# Substitutions in a minibinder against a Lysobacter DUF3247 protein

The target was a DUF3247 family protein from Lysobacter.

Target sequence: MNPTAERVFTRPEDIEHLRGQIRELCEGAFVRLTLRDGDVQQGTVSARPQAQVFFGPDGEEGTNATVRLVDPAMDPVGATQREFWLDQIVRIERLDPP

Starting binder sequence: DDELFRLFERDIEELERRAKPDDKRARNTVYMAQALRNFLQQGISLRVIKRVFARAFRSFGMPDEAGAVARVRTRDELLRFFRELLRRRLQ

This is the structural model for those sequences.
């Protein structure tokens, strides 16, 4: 039973790109993500993403992953993790202090 | 049987009830303690929690607390650290 995703990857070069993103998103990293739509998101990676199998919109099986960020300036009411599909991320920047 | 966590939650509620709007230190302490409660309930690891709070304490101008939280080694030590912060504000 595989969940669905808006996009999935099957080609080796796409899967290798995904694995590269996962390597940058280690648990505890403080990062800035630039998304495809130009939105910029910032936070701490709560757990390293895992590549998983999903069904795409046409029923095809393929690989994708999500990453969850927690904010360093917390919202105590919602204190929720924000979740992003890795295919929507065009740039990952490490912001950890020197 | 998590008595320490229950007492931590009680201290949050008490300070939240008693903190005046203009008491910036007390308000920041409640804010961070509420965030800790939620992170623990979500299963966020101690390693991530320590990094997040060390950064948060520095941004609130609390560098001694940032150093102290970075040295915490267990969940119980983290809870006791936050309980002491809350209780200082309740006096």
């Amino acid at each position: 039973m595989n969940p669905t995703a808006e996009r999935v990857f099957t080609r080796p070069e796409d899967i290798e790109h995904l694995r590269g993103q996962i390597r940058e998103l280690c648990e505890g990293a403080f990062v800035r993500l630039t998304l495809r739509d130009g939105d910029v998101q910032q936070g701490t990676v709560s757990a390293r993403p895992q590549a998983q199998v999903f069904f795409g919109p046409d029923g095809e099986e393929g690989t994708n992953a999500t990453v969850r960020l927690v904010d360093p300036a917390m919202d105590p009411v919602g204190a929720t993790q924000r979740e992003f599909w890795l295919d929507q991320i065009v740039r990952i920047e490490r912001l950890d202090p020197p | 049987d998590d008595e320490l966590f229950r007492l931590f939650e009680r201290d949050i509620e008490e300070l939240e009830r008693r903190a005046k709007p203009d008491d910036k230190r007390a308000r920041n302490t409640v804010y961070m303690a509420q965030a800790l409660r939620n992170f623990l309930q979500q299963g966020i690891s101690l390693r991530v929690i320590k990094r997040v709070f060390a950064r948060a304490f520095r941004s609130f101008g609390m560098p001694d607390e940032a150093g102290a939280v970075a040295r915490v080694r267990t969940r119980d030590e983290l809870l006791r650290f936050f309980r002491e912060l809350l209780r200082r504000r309740l006096q």

Every structure and every change in binding described here was computed, and none was measured.

## 1. N38D + V48T

Binder N38, on helix 2, hydrogen-bonded to the backbone of target P76 and touched target A79, while V48, on helix 3, lay against target E27 and S46. The mutant underperformed in silico and was dropped. It had no reliable bound structure, and neither substitution could be singled out.

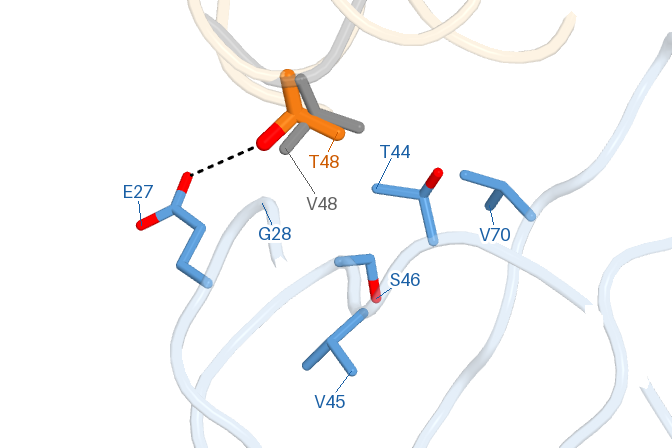
V48T near target E27 and S46, with the old side chain gray, the new one orange and target residues blue. Only one of the repeated predictions is pictured each time, with dashes for its possible hydrogen bonds; the discussion ignores those that don't recur across predictions.

## 2. Q42L + R55K

Binder Q42, on helix 2, hydrogen-bonded to the target's Q81 and A79 backbone. On helix 3, R55 rested on target F30 and hydrogen-bonded to target T44. The result was a predicted loss, with the binder's placement uncertain. Leucine's side chain cannot hydrogen-bond and lysine lacks arginine's flat guanidinium group, so either could have contributed.

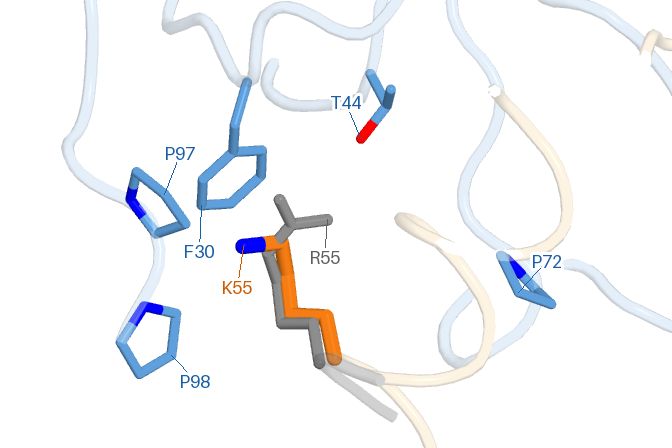
R55K beside target F30 and T44.

## 3. R55V

This mutant changed only binder R55, the partner of target F30 and T44. Computed binding went down, and no dependable complex emerged. Valine was probably too short to cover that ring and offered no side-chain hydrogen bond.

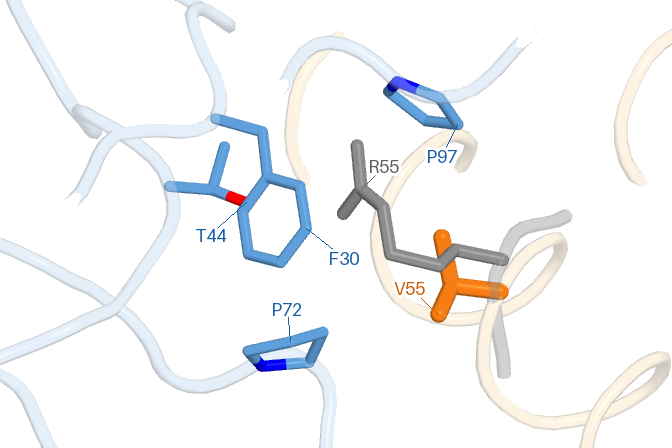
R55V with target F30, T44 and P72.

## 4. R51A

Binder R51, on helix 3, lay against target G28, close to the like charge of target R94. The substitution was neutral in silico and was not kept. Alanine only grazed target G28, and binder R47 lost its hydrogen bond to the target E27 backbone. Reduced repulsion may have offset the lost contacts.

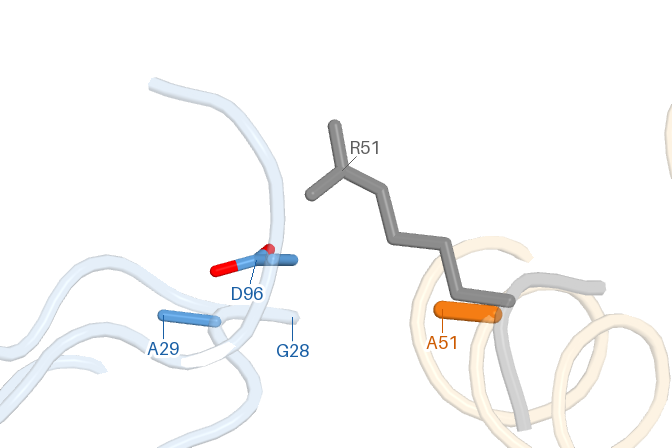
R51A near target G28, A29 and D96.

## 5. S45P + R47G + V52E

Binder S45, in a loop, and R47, on helix 3, both hydrogen-bonded to target E27, with R47 adding a salt bridge. Binder V52 sat against target T44 and P72. The combination was computed to be unfavorable, and its contacts could not be assigned. Burying a charge at position 52 was one possible cause, and altered backbone flexibility another.

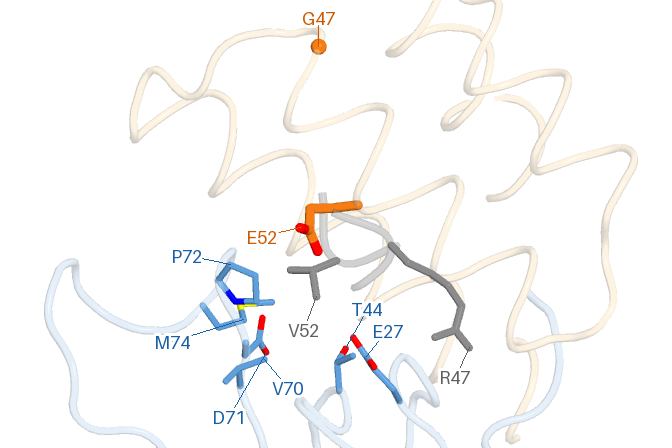
V52E and R47G with target E27, T44 and P72.

## 6. Y31F + N38F + A56P

On helix 2, Y31 touched target D75 and P76 and hydrogen-bonded to the former's backbone, while N38 bonded to the latter's. Binder A56 grazed target P72. The trio was predicted to weaken binding and gave no trustworthy complex. Proline may have distorted helix 3, though its effect was not isolated.

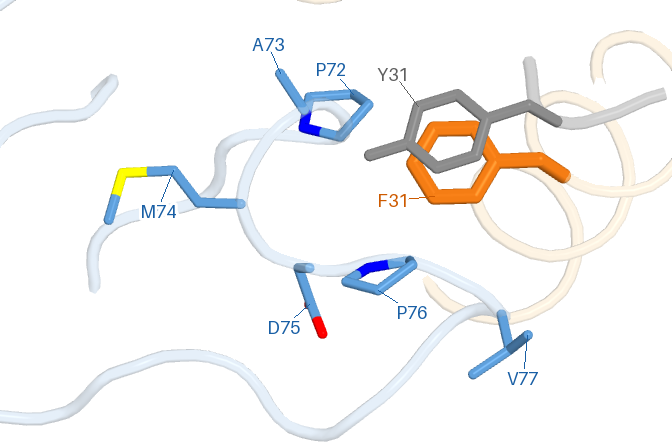
Y31F beside the target stretch from P72 to V77.

## 7. S45N

Binder S45 hydrogen-bonded to target E27. Computed binding stayed about level, and the parent sequence was retained. Asparagine, another small polar residue, made a hydrogen bond to the same partner.

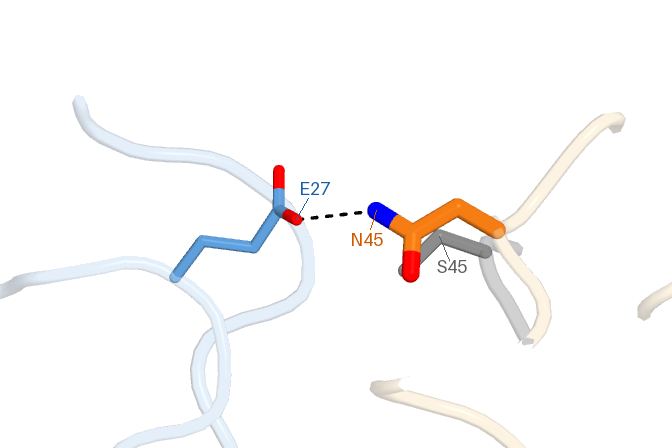
S45N beside target E27.

## 8. R51T + A56V

Binder R51 contacted target G28, and A56, also on helix 3, scarcely reached target P72. The mutant roughly matched the parent sequence in silico and was set aside. Both new residues only brushed those partners, suggesting that neither added useful surface.

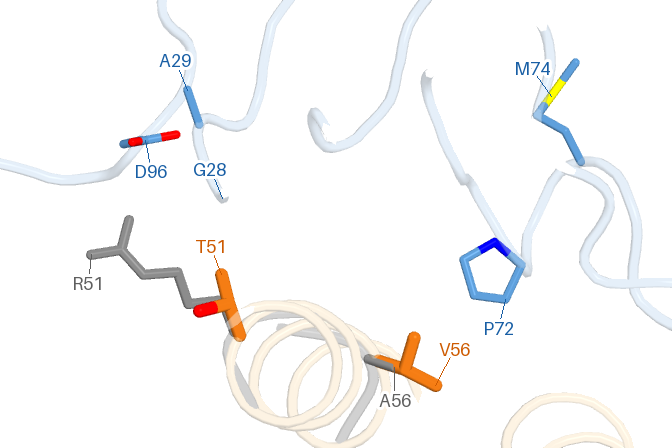
R51T and A56V near target G28 and P72.

## 9. S45A

This substitution removed the binder hydroxyl that bonded to target E27. There was little predicted change, and serine stayed. Alanine hardly reached the glutamate, and binder R47 lost its bond to that residue's backbone, so these hydrogen bonds appeared dispensable.

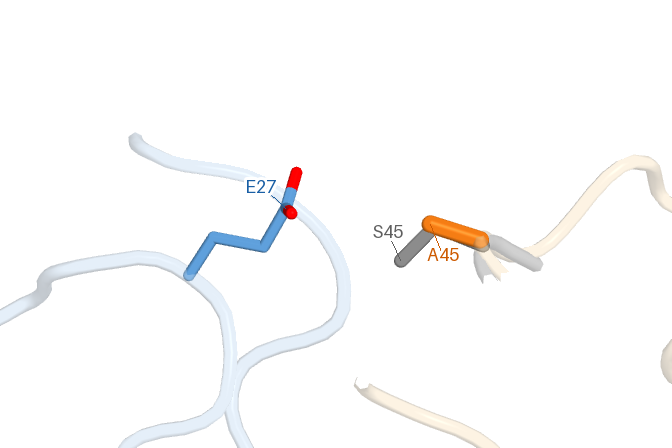
S45A beside target E27.

## 10. R47K

Binder R47 held target E27 through a salt bridge and a hydrogen bond to its backbone. Lysine brought a predicted gain, and this mutant became the parent sequence. K47 made only marginal contact with target E27, so the contacts did not explain the gain. Exposed salt bridges often contribute little because water competes for both charges.

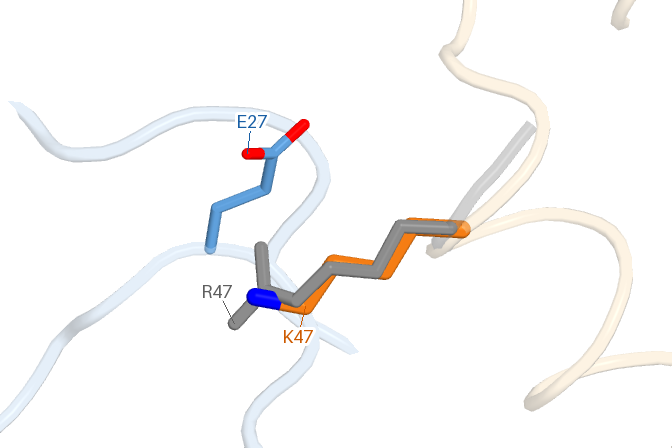
R47K beside target E27.

## 11. Y31D + K47P + V52E

Binder Y31 now lay on target P72 and bonded to its backbone. On helix 3, K47 brushed target E27, and V52 touched target T44 and P72. The predicted loss was large, and no credible complex remained. Two new carboxylates near a largely nonpolar patch, or proline in a helix, could have been responsible.

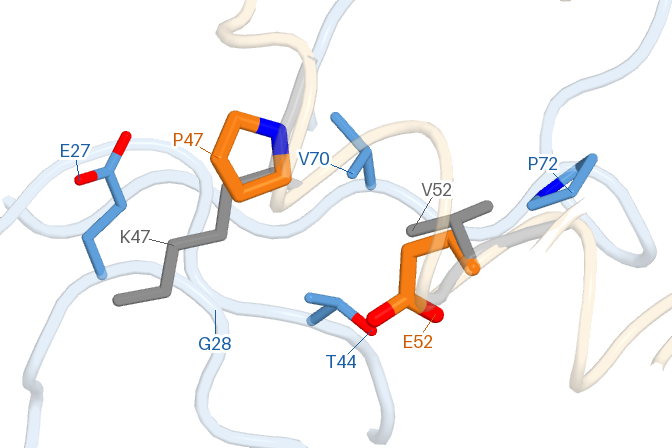
V52E and K47P, overlaid on the earlier design's pose, near target E27, T44 and P72.

## 12. F81L

Binder F81, on helix 5, had no persistent contact with the target. The mutant outperformed the parent sequence in silico and replaced it. Leucine made no lasting contact either, while binder R51 left target G28 and the like-charged target R94. A change in the binder's own packing may have acted indirectly.

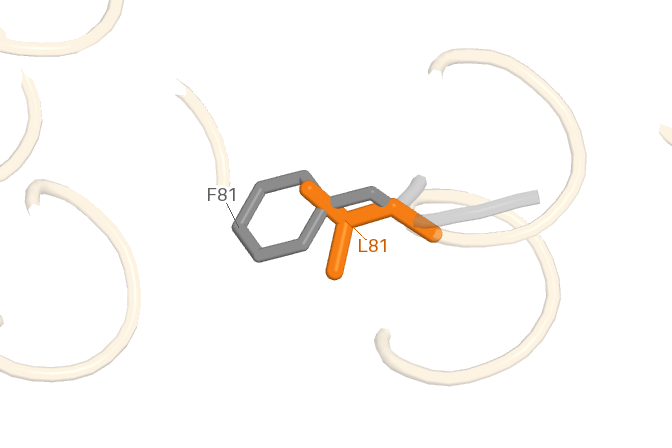
F81L, with no target residue close enough to be drawn.

## 13. T29V + Y31F

On helix 2, T29 had no regular target partner, while Y31 hydrogen-bonded to the target backbone at P72 and D75 and touched target P72, A73 and V77. Computed binding went down, and the pair was discarded. Binder V29 stayed off the interface, and F31 lay on target P72, A73 and P76 without hydrogen bonds. Either the valine or the missing tyrosine hydroxyl may have been costly in this background.

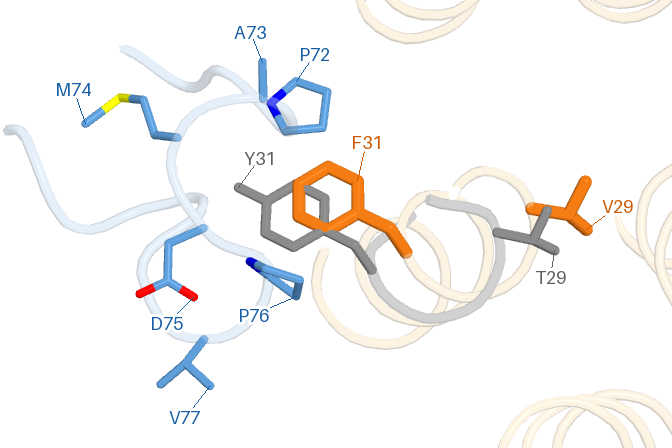
Y31F and T29V with target P72, A73, D75 and P76.

## 14. Y31F + A33S + N38G

Binder Y31 again began bonded to target P72 and D75. Along the same helix, A33 had no lasting target contact, and N38 touched target G78 and bonded to the target A79 backbone. The mutant gave a large predicted gain and became the parent sequence.

Binder F31 lay on target P72, A73 and M74, S33 stayed off the interface, and G38 skimmed target V77 to A79. Binder A35 gained contact with target P72, and binder Q34 and R37 with target D75, the arginine by a salt bridge. Glycine may have let helix 2 settle differently, but no substitution was isolated, and Y31F had also appeared in unfavorable combinations.

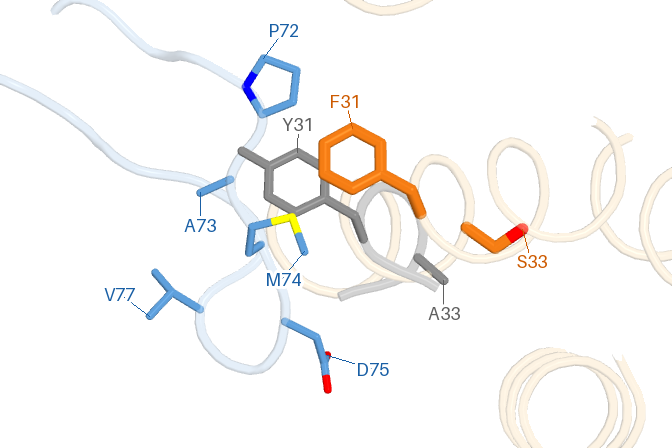
Y31F and A33S with target P72, A73 and M74.

## 15. F31H + Q42N

Binder F31 rested on target P72, A73 and M74, while binder Q42 hydrogen-bonded to the target's A79 backbone and Q81. The pair was predicted to strengthen binding and was carried forward.

The binder shifted. Its H31 hydrogen-bonded to the backbones of target P72 and M74 and touched target V77, while its N42 and G38 backbone both bonded to target Q81. The salt bridge to target D75 disappeared. A polar ring and a shorter amide plausibly suited the target's exposed polar groups, although their effects were not separated.

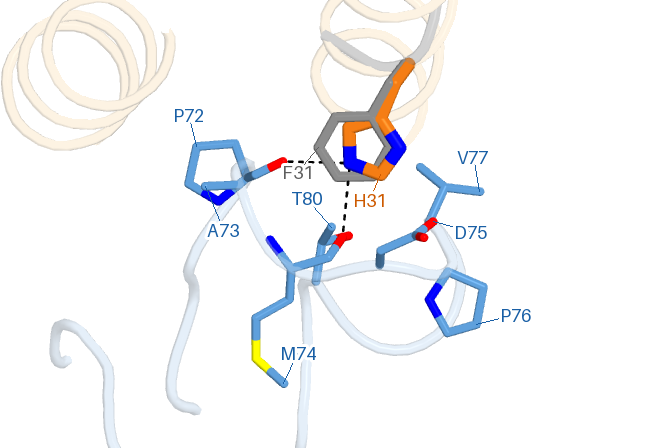
F31H near target P72, M74 and V77, with the old binder overlaid on the new pose.

## 16. R51H + R55A + F60Y

Along helix 3, R51 bonded to the target G28 backbone, R55 engaged target F30, T44 and P98, and F60 touched target A73. Computed binding fell steeply, and the binder could not be placed reliably. Losing R55 was a plausible contributor, given R55V, but the other substitutions may also have mattered.

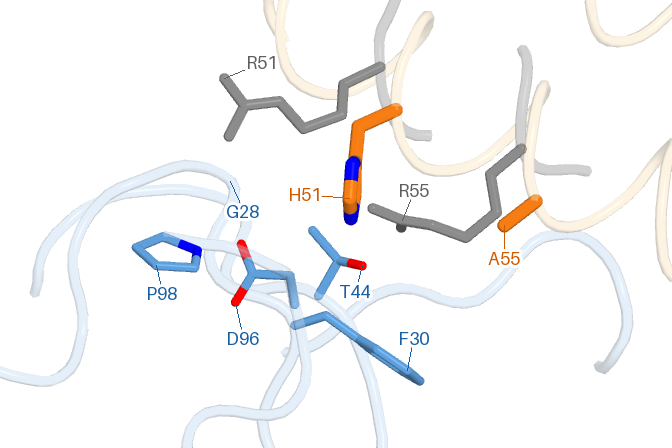
R51H and R55A with target G28, F30, T44 and P98.

## 17. F60W

Binder F60 sat against target A73. Tryptophan was computed to be strongly unfavorable. It kept that contact, but binder H31 lost target M74 and V77 while gaining P76, and binder M32 lost target P72. The larger ring may have pushed helix 2 out of position.

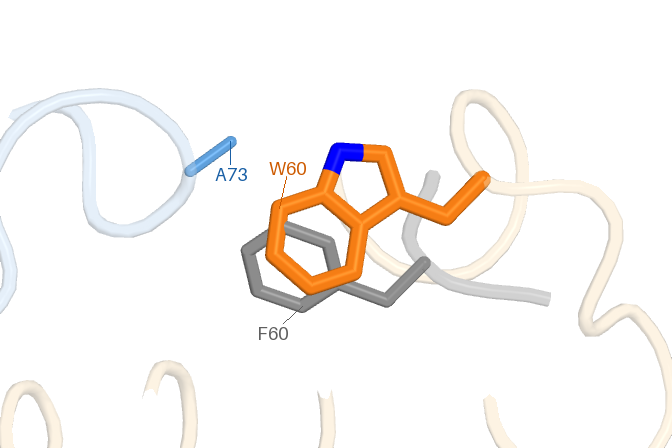
F60W beside target A73.

## 18. F53K

Binder F53, on helix 3, lay against target P72. Lysine underperformed by a wide margin in silico, leaving no well-defined complex. A charged side chain probably suited neither the proline's nonpolar ring nor the surrounding binder residues.

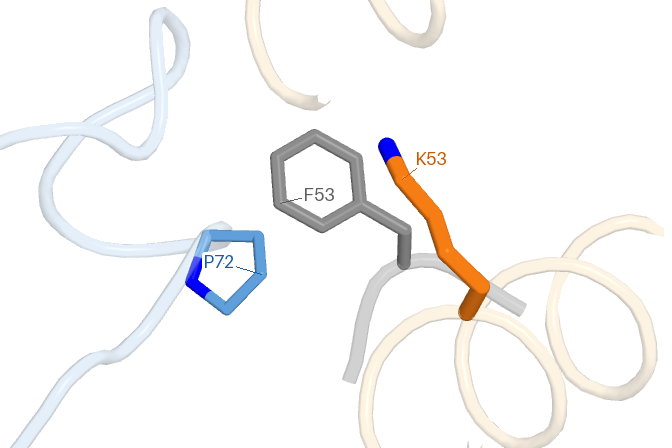
F53K beside target P72.

## 19. F53L

Here leucine replaced the same binder ring against target P72. The outcome was a predicted loss, though smaller than with lysine. L53 scarcely reached the proline, binder A35 lost it too, and binder G38 lost its bond to target Q81. Despite new contacts elsewhere, hydrophobicity alone seemed insufficient without phenylalanine's size and flat face.

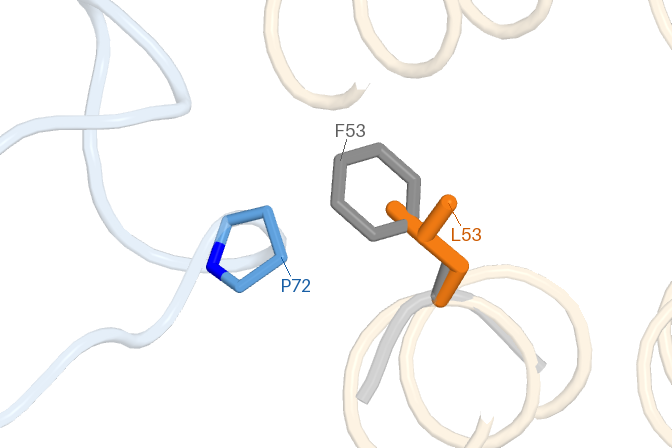
F53L beside target P72.

## What the target wants from a binder

The best design was mutant 15, predicted to bind far better than the start. It carried Y31H + A33S + N38G + Q42N + R47K + F81L, and its interface was modelled with confidence.

Final binder sequence: DDELFRLFERDIEELERRAKPDDKRARNTVHMSQALRGFLQNGISLKVIKRVFARAFRSFGMPDEAGAVARVRTRDELLRLFRELLRRRLQ

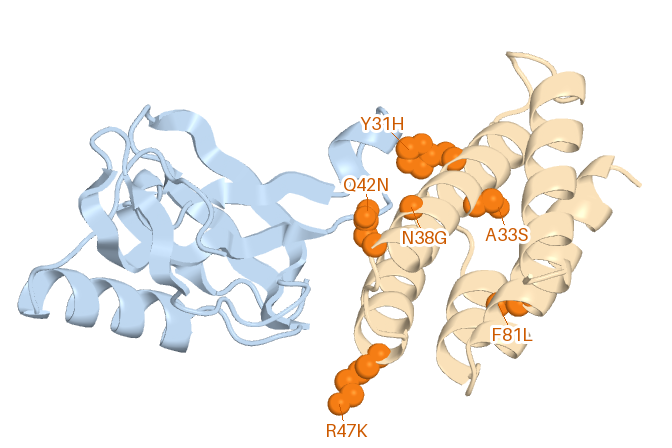
The final complex, with the target pale blue, the binder pale orange and side chains that differ from the start as orange spheres.

The predictions favored a nonpolar cradle around target P72, formed by binder M32, A35, F39, V52, F53 and A56. Phenylalanine was preferred at binder position 53, and at 60 against target A73. Arginine at binder position 55 supplied the reach and hydrogen bonding to engage target F30, P98 and T44.

On helix 2, the favored combination placed a hydrogen-bonding ring at 31 against the target's loop backbone, with glycine at 38 and a short amide at 42 meeting target Q81. Binder K47 and L81 were favored without clear direct contacts, while positions 45 and 51 tolerated several replacements.

The predictions argued against a charged or smaller residue at binder position 53, a bulkier ring at 60 and a shortened side chain at 55. Glutamate at 52 and prolines in helix 3 also looked risky, although they were tested only in combinations.